Client: The target is fungal gluconokinase: MAVKPVLIVVMGVSGTGKSTLGKALANSYGFPFIDGDDLHPKSNVEKMSAGFPLTDTDREPWLELIRTTVEHKCVELEHHQRGQEGPTTSETNGPGNDERRRVGVVVGCSALKKYYRDILRGKRKEVASDEAVLPEHLEPPHSDLLPTFFVFIKGQKQVLFDRMQNRKGHFMKASMLESQLNTLEDPEGEDGVVVVNLEDSTEQQVAMARERLEDVGI

The starting nanobody, numbered sequentially along its chain, is: QVQLVESGGGSVQAGGSLRLSCAASGVTSSIIEMGWFRQAPGKQREFVAAIWVISGITYYADSVKGRFTITRDNAKNTMYLQMDSLKPEDTAVYYCNADAALSESRSVEYWGQGTQVTVSS

The two are predicted to dock like this:
């Protein structure tokens, strides 16, 4: 009956259109979109600006911040929705199981390793959580209460390499693809992972993602 | 932080061969692609050849296909350009180039100082 908030992570290697699909998918649900890269802590931004690669240790607080940001956003969205449940909103929405709109957030994040995905799922707690206390009405949901799903943009390896061999003038984005394919731990078969095809249009990808996400209770 | 140092340039007669080397040092584990560019006097810098570090896939500018071969020694972090059947049009400063991954979405480009290749007719 009560519909839990949801986190949807659009994932995949560089050049697969995570941001484009993520925005379109968010729009289709009426959810906000967050680009995970915008949430890097200042130390990570400074490290990259100095020309040093991020490590897994650098990524942990970043991924936790993405999760925490979404948890807080969902609390805010639920409170805003309750404040708007006055006579005009609730009475005009019609009958049945859609009495309240589900709140959620779509995040774009490569999420290449299972370890990263588990942090985003809220399964990893590495530090004490008592340093930041939110007001009672803004307390984030527990990890059990924010179902998390991944939309994996899957490209055929040969198609991706053929596109790189036909590049003109610039090759930096293709080199990132090779590195990310080497890092990618295949998410297929993990609970909460649905697949869309790289070669499909954004509209087709949104339709497929929604269909498969509905199959798992969205 | 990656540093690239070219060597092996010089003068040769048309039809001859040269082998360029580019040694990489610093945070070399982040390098994902290496390549060669060249610049002739009064012209824009142009792509010559590249190699992807993980797969070893190579690609070449049309003007050098079949004459130049790019290779990489992973253990030495050194890239080579074997240049055969050299023409006067190959005369240029040759620059080593590398892309290094910083994160899933960011990379940075590094350049060497360049080495002169002169092909006499």
């Amino acid at each position: 009956m009560a519909v839990k908030p949801v986190l949807i992570v659009v994932m995949g290697v560089s050049g697969t259109g995570k941001s484009t699909l993520g925005k379109a998918l968010a729009n289709s649900y009426g959810f906000p979109f967050i680009d995970g890269d915008d949430l890097h802590p200042k130390s990570n931004v400074e490290k990259m600006s100095a020309g040093f690669p991020l490590t897994d240790t650098d990524r942990e607080p970043w991924l936790e911040l993405i999760r925490t940001t979404v948890e807080h956003k969902c609390v805010e969205l639920e409170h805003h929705q309750r404040g708007q449940e006055g006579p005009t909103t609730s009475e005009t929405n019609g009958p049945g199981n859609d009495e309240r709109r589900r709140v959620g957030v779509v995040v774009g994040c490569s999420a290449l390793k299972k370890y990263y995905r588990d942090i985003l799922r809220g399964k990893r707690k590495e530090v004490a959580s008592d340093e930041a206390v939110l007001p009672e009405h803004l307390e984030p949901p527990h990890s059990d209460l924010l179902p998390t799903f991944f939309v994996f943009i899957k490209g055929q390896k040969q198609v991706l390499f053929d596109r790189m061999q036909n590049r003109k003038g610039h090759f930096m984005k293709a080199s990132m693809l090779e590195s990310q394919l080497n890092t990618l731990e295949d998410p297929e078969g993990e609970d909460g992972v649905v697949v869309v095809n790289l070669e499909d249009s954004t509209e087709q990808q949104v339709a497929m993602a929604r269909e498969r996400l509905e199959d798992v209770g969205i | 932080q990656v540093q690239l140092v070219e060597s092996g340039g010089g003068s040769v007669q048309a039809g001859g061969s040269l082998r360029l080397s580019c040694a990489a040092s610093g945070v070399t584990s982040s390098i994902i692609e290496m390549g060669w560019f060249r610049q002739a006097p009064g012209k824009q810098r142009e792509f010559v050849a590249a190699i992807w570090v993980i797969s070893g896939i190579t690609y070449y500018a049309d003007s050098v296909k079949g004459r130049f071969t790019i290779t990489r020694d992973n253990a030495k972090n050194t890239m080579y350009l074997q240049m055969d059947s050299l023409k006067p049009e190959d005369t240029a400063v040759y620059y080593c180039n590398a892309d290094a991954a910083l994160s899933e979405s960011r990379s940075v480009e590094y350049w060497g100082q360049g080495t002169q290749v002169t092909v006499s007719s």

Consultant: All the structures and binding effects here come from computation, not measurement.

Client: What do the binder mutations W52F and L102G do in the first trial?

Consultant: They are predicted to diminish binding sharply, leaving no reliable pose. In the starting binder, W52 in CDR2 rests against target F161 and A174, while L102 in CDR3 nestles among target M48, G51, F52 and P53 and forms a backbone hydrogen bond with target L54. Glycine removes that hydrophobic side chain and may loosen the loop, but this trial cannot separate the two mutations.

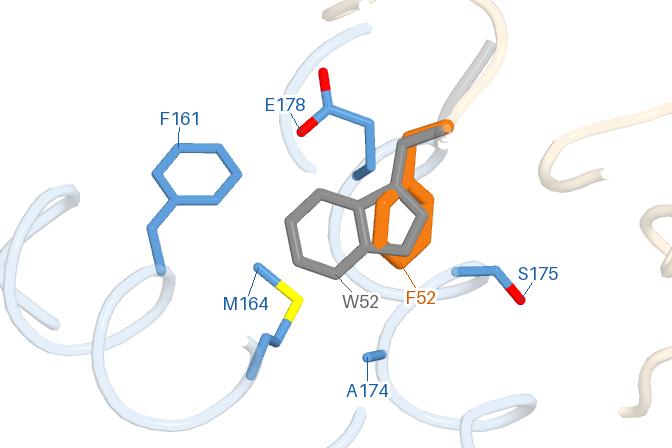
W52F laid onto the earlier pose, with the old side chain gray, the new one orange and target residues, including F161 and A174, blue. Only one of the repeated predictions is pictured each time, with dashes for its possible hydrogen bonds; some don't hold up in repeat predictions, and the text doesn't count them.

Client: What about E33A in CDR1 with D99P in CDR3?

Consultant: This pair is predicted to boost binding, and becomes the current lead. A33 keeps contact with target F171 but gives up a hydrogen bond to S175. P99 reaches target F171, M172 and S175, where aspartate meets only M172. Replacing two acids with nonpolar residues plausibly suits this greasy patch, even though binder I54 and S55 lose some contacts around target E178.

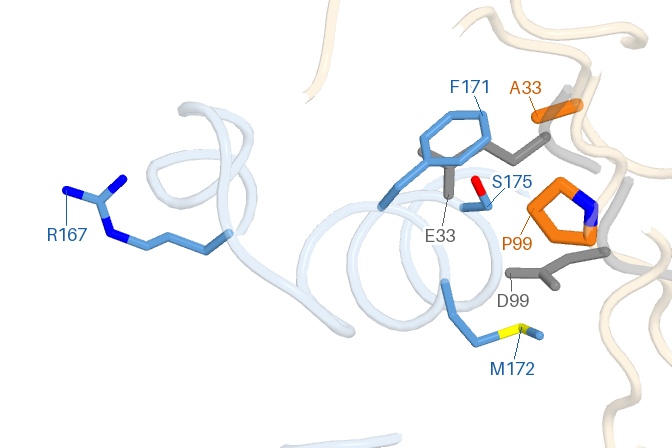
E33A and D99P beside target F171, M172 and S175.

Client: And Y59S with L102Y?

Consultant: Predicted binding is greatly diminished, and the binder's placement becomes uncertain. Serine removes the CDR2 ring that lies against target M164, while tyrosine may be too bulky for leucine's place by target M48 and P53. Either could be responsible.

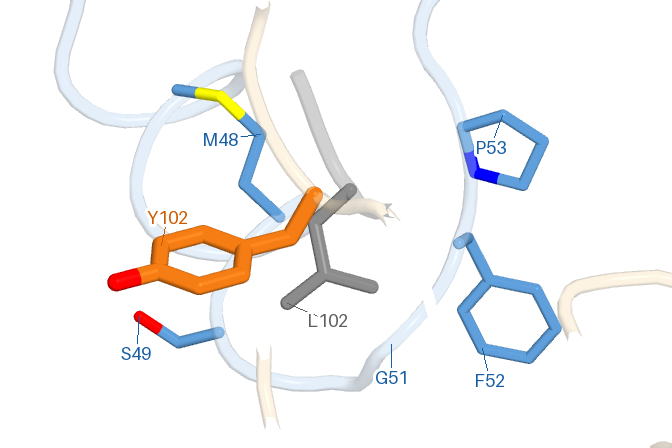
L102Y near target M48, F52 and P53.

Client: How does L102F fare alongside S107E?

Consultant: The pair is expected to diminish binding severely, with no dependable pose. A rigid ring may fit leucine's site poorly, and glutamate puts a charge where the binder's small S107 touches the nonpolar target M176.

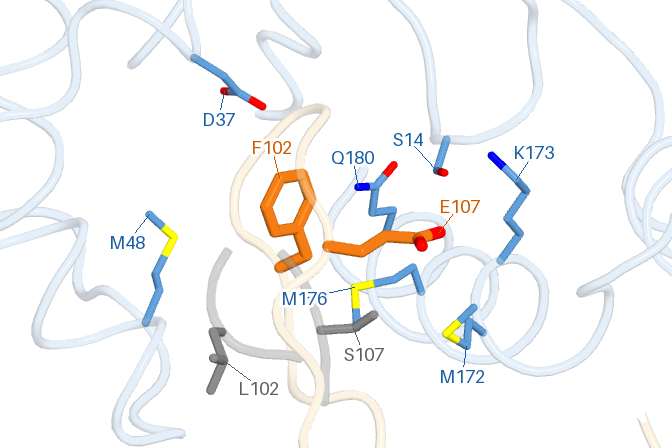
L102F and S107E with target residues including M48, M172 and M176.

Client: What does E104K do alone?

Consultant: It is predicted to diminish binding drastically. Binder E104 in CDR3 forms a salt bridge with target R59, touches S110 and L112, and hydrogen-bonds through its backbone to Q180. Lysine yields no trustworthy pose, probably because it turns attraction to the arginine into repulsion.

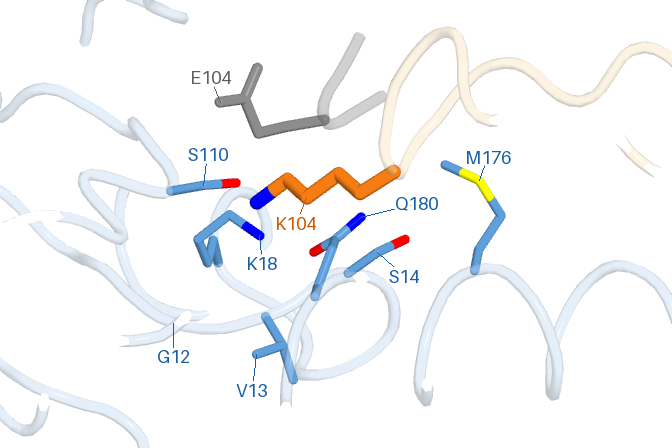
E104K laid onto the earlier pose, near target S110, M176 and Q180.

Client: What happens with A33H and S107G?

Consultant: Modelled binding diminishes steeply, and no clear pose emerges. Histidine may crowd target F171 where alanine fits, while glycine may loosen CDR3 and sacrifice serine's contact with target M176.

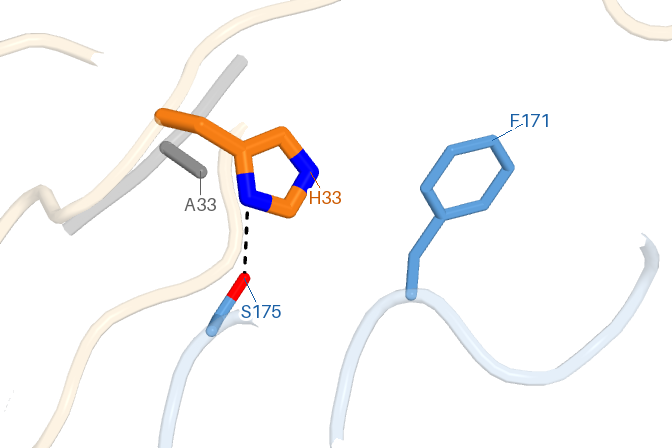
A33H beside target F171 and S175.

Client: And S30Y, in CDR1?

Consultant: It is predicted to diminish binding. Serine and tyrosine both lean on target P53, so the larger ring finds no new partner. The contacts do not explain the decline.

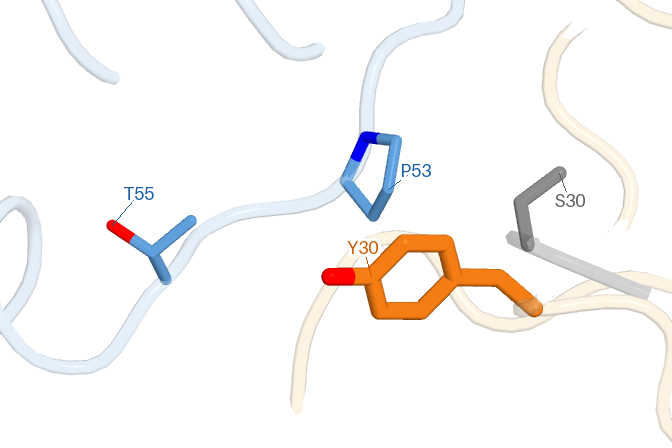
S30Y with target P53 and T55.

Client: How about S29R with R106I?

Consultant: Together they diminish computed binding. Binder S29 only grazes target P53, and arginine there finds no lasting partner. At binder position 106, isoleucine keeps arginine's contact with target M48 but drops the charge. With contacts so similar, the cause is unclear.

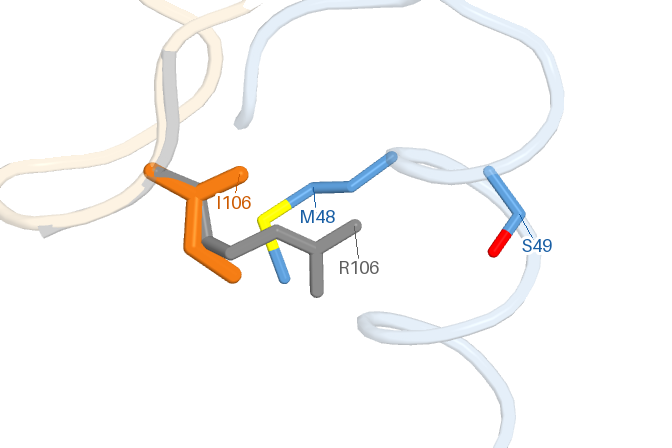
R106I next to target M48 and S49.

Client: What comes of I32D and S105V?

Consultant: Binding is predicted to diminish. Binder I32 in CDR1 spans target S175, M176 and S179 on a helix, whereas aspartate reaches only S175. V105 still touches target D37 but lacks the hydroxyl for serine's hydrogen bond, and binder S103 loses contact with target L54. Each mutation seems to mismatch the polarity of its site.

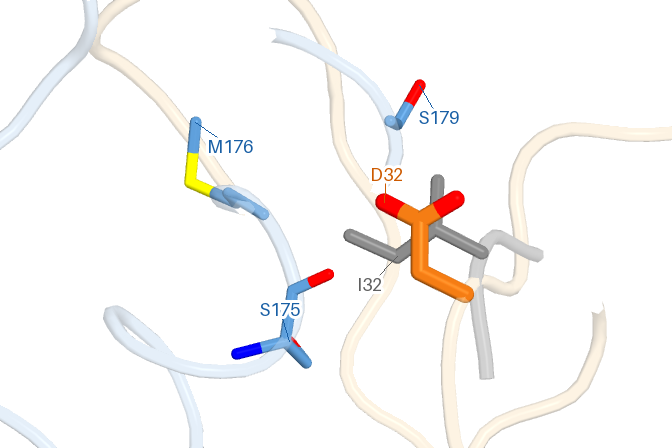
I32D by target S175, M176 and S179.

Client: What about S55N and I57K in CDR2?

Consultant: These are predicted to boost binding, so both join the current lead. N55 hydrogen-bonds to target E178, as serine does. I57 merely brushes that glutamate, and its replacement lysine sits near target K157, a normally unfavorable pairing of like charges. These contacts leave the gain unexplained.

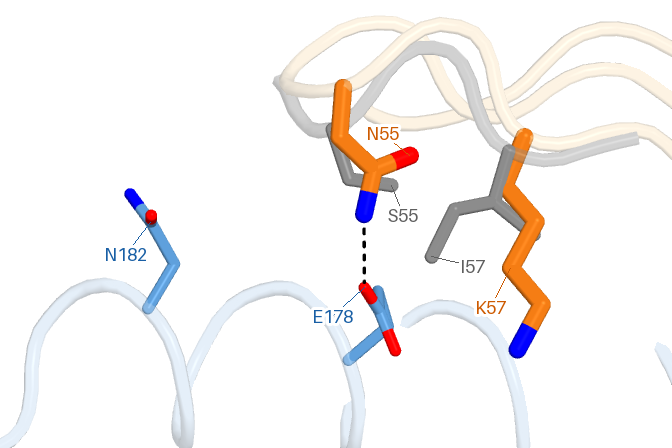
S55N and I57K near target E178 and N182.

Client: What does W52F do by itself on this lead?

Consultant: It boosts predicted binding and is carried forward. Tryptophan here touches target F171, A174 and E178; phenylalanine keeps these and adds S175. Binder K57 also gains a salt bridge with target E178, and binder Y59 gains contact with target M164, so the smaller ring may let CDR2 settle closer. This points to L102G as the problem in the first trial, although the surrounding sequence differs.

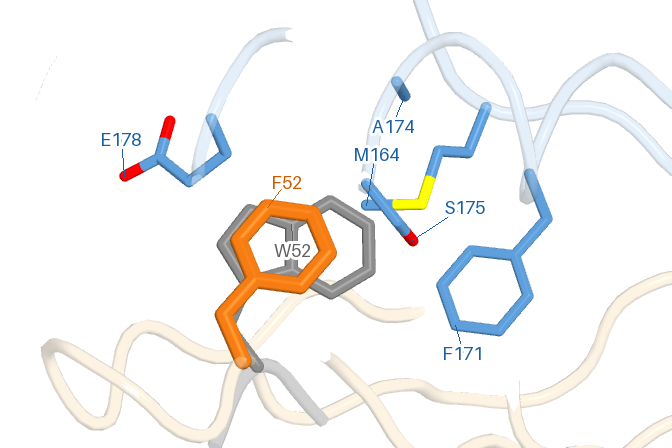
W52F among target F171, A174, S175 and E178.

Client: And S103K?

Consultant: A large loss is predicted: binding diminishes and no credible pose remains. Binder S103 lies against target L54, between the closely engaged binder residues L102 and E104. A long, positive side chain may not fit there.

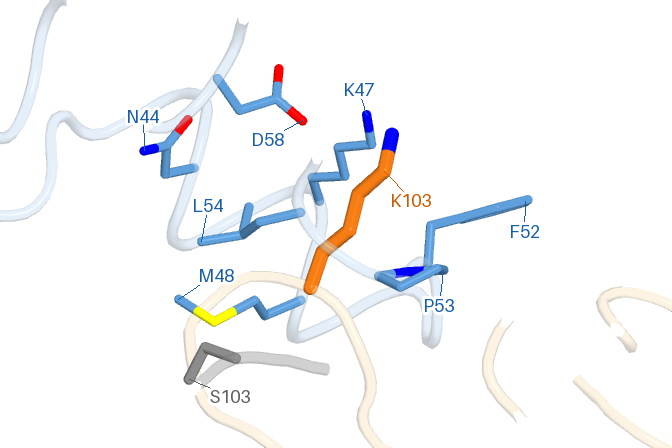
S103K laid onto the earlier pose, near target K47, L54 and D58.

Client: How does S107R turn out?

Consultant: It is predicted to diminish binding strongly. Serine now touches target M172 and M176, while arginine keeps only M176. Binder K57 also loses its salt bridge, and binder L102 its contact with target F52, suggesting that the bulky residue shifts the wider interface.

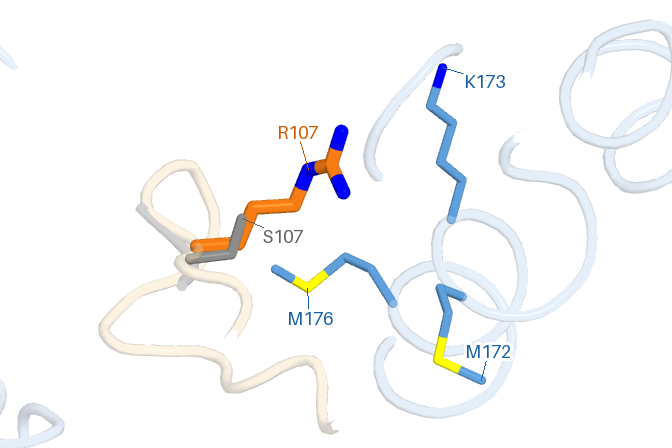
S107R beside target M172, K173 and M176.

Client: What about I32S with V108F?

Consultant: Expected binding is far diminished, with no settled pose. Serine shortens the side chain covering target S175, M176 and S179, while phenylalanine adds bulk where binder V108 only skims target M172. Their separate effects are unknown.

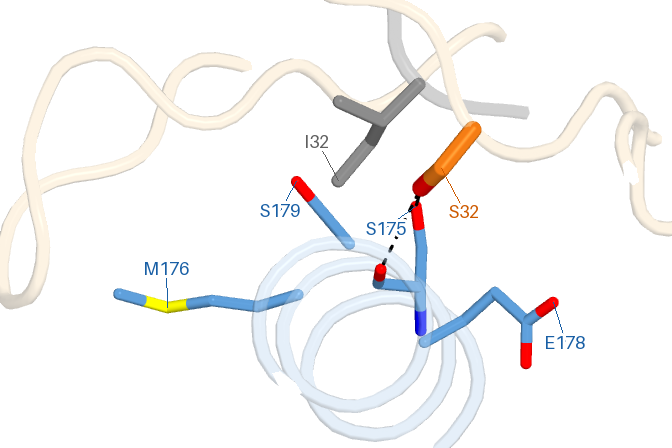
I32S with target S175, M176 and S179.

Client: And the binder mutations F52M and E109W?

Consultant: They are predicted to diminish binding greatly. Methionine keeps target S175 and E178 but loses F171 and A174. Tryptophan in CDR3 adds target K168 and F171 to glutamate's contact with M172, so touching more residues is no guarantee. Losing the CDR2 ring may be costly, or tryptophan may itself intrude.

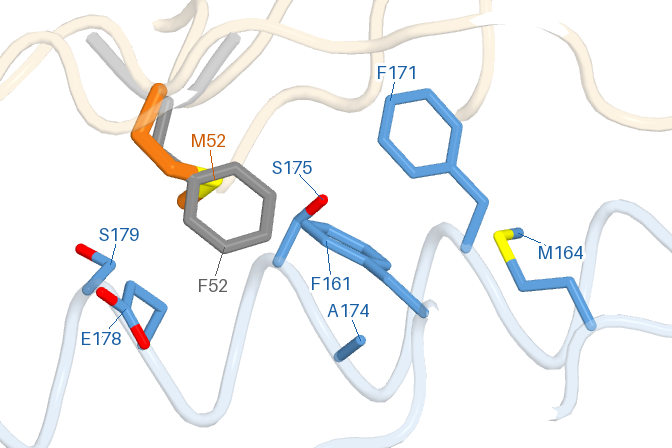
F52M among target F171, A174, S175 and E178.

Client: Which design is best overall?

Consultant: The one carrying E33A, W52F, S55N, I57K and D99P, which together are predicted to boost binding greatly over the start, with a confidently modelled interface: QVQLVESGGGSVQAGGSLRLSCAASGVTSSIIAMGWFRQAPGKQREFVAAIFVINGKTYYADSVKGRFTITRDNAKNTMYLQMDSLKPEDTAVYYCNAPAALSESRSVEYWGQGTQVTVSS

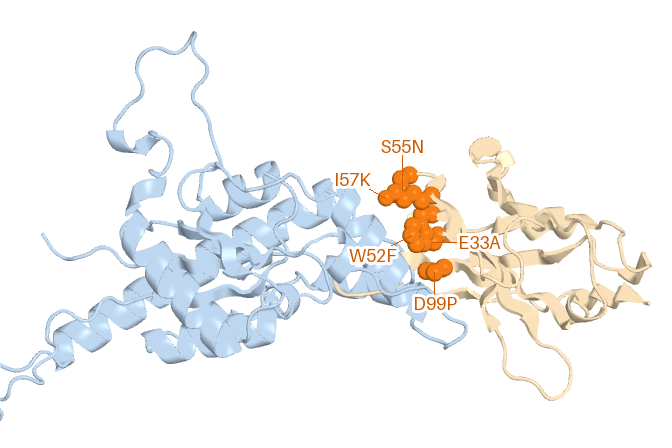
The whole final complex, with the target pale blue, the binder pale orange and side chains that differ from the start as orange spheres.

Client: So what does this target want from a binder?

Consultant: The predictions favor nonpolar side chains against the target stretch from F171 to S179: isoleucine at binder position 32, alanine and proline together at 33 and 99, and phenylalanine at 52. Beside these, binder N55 and K57 offer polar partners to target E178. In CDR3, they favor leucine at 102 against target M48 and F52, an acid at 104 for target R59, a hydroxyl at 105 for target D37, and small serines at 103 and 107.

They disfavor reversing the charge at binder position 104, long positive side chains at 103 or 107, and tyrosine at 30. Glycine or aromatic rings at 102 and polar residues at 32 also look unfavorable, though that evidence comes only from paired mutations.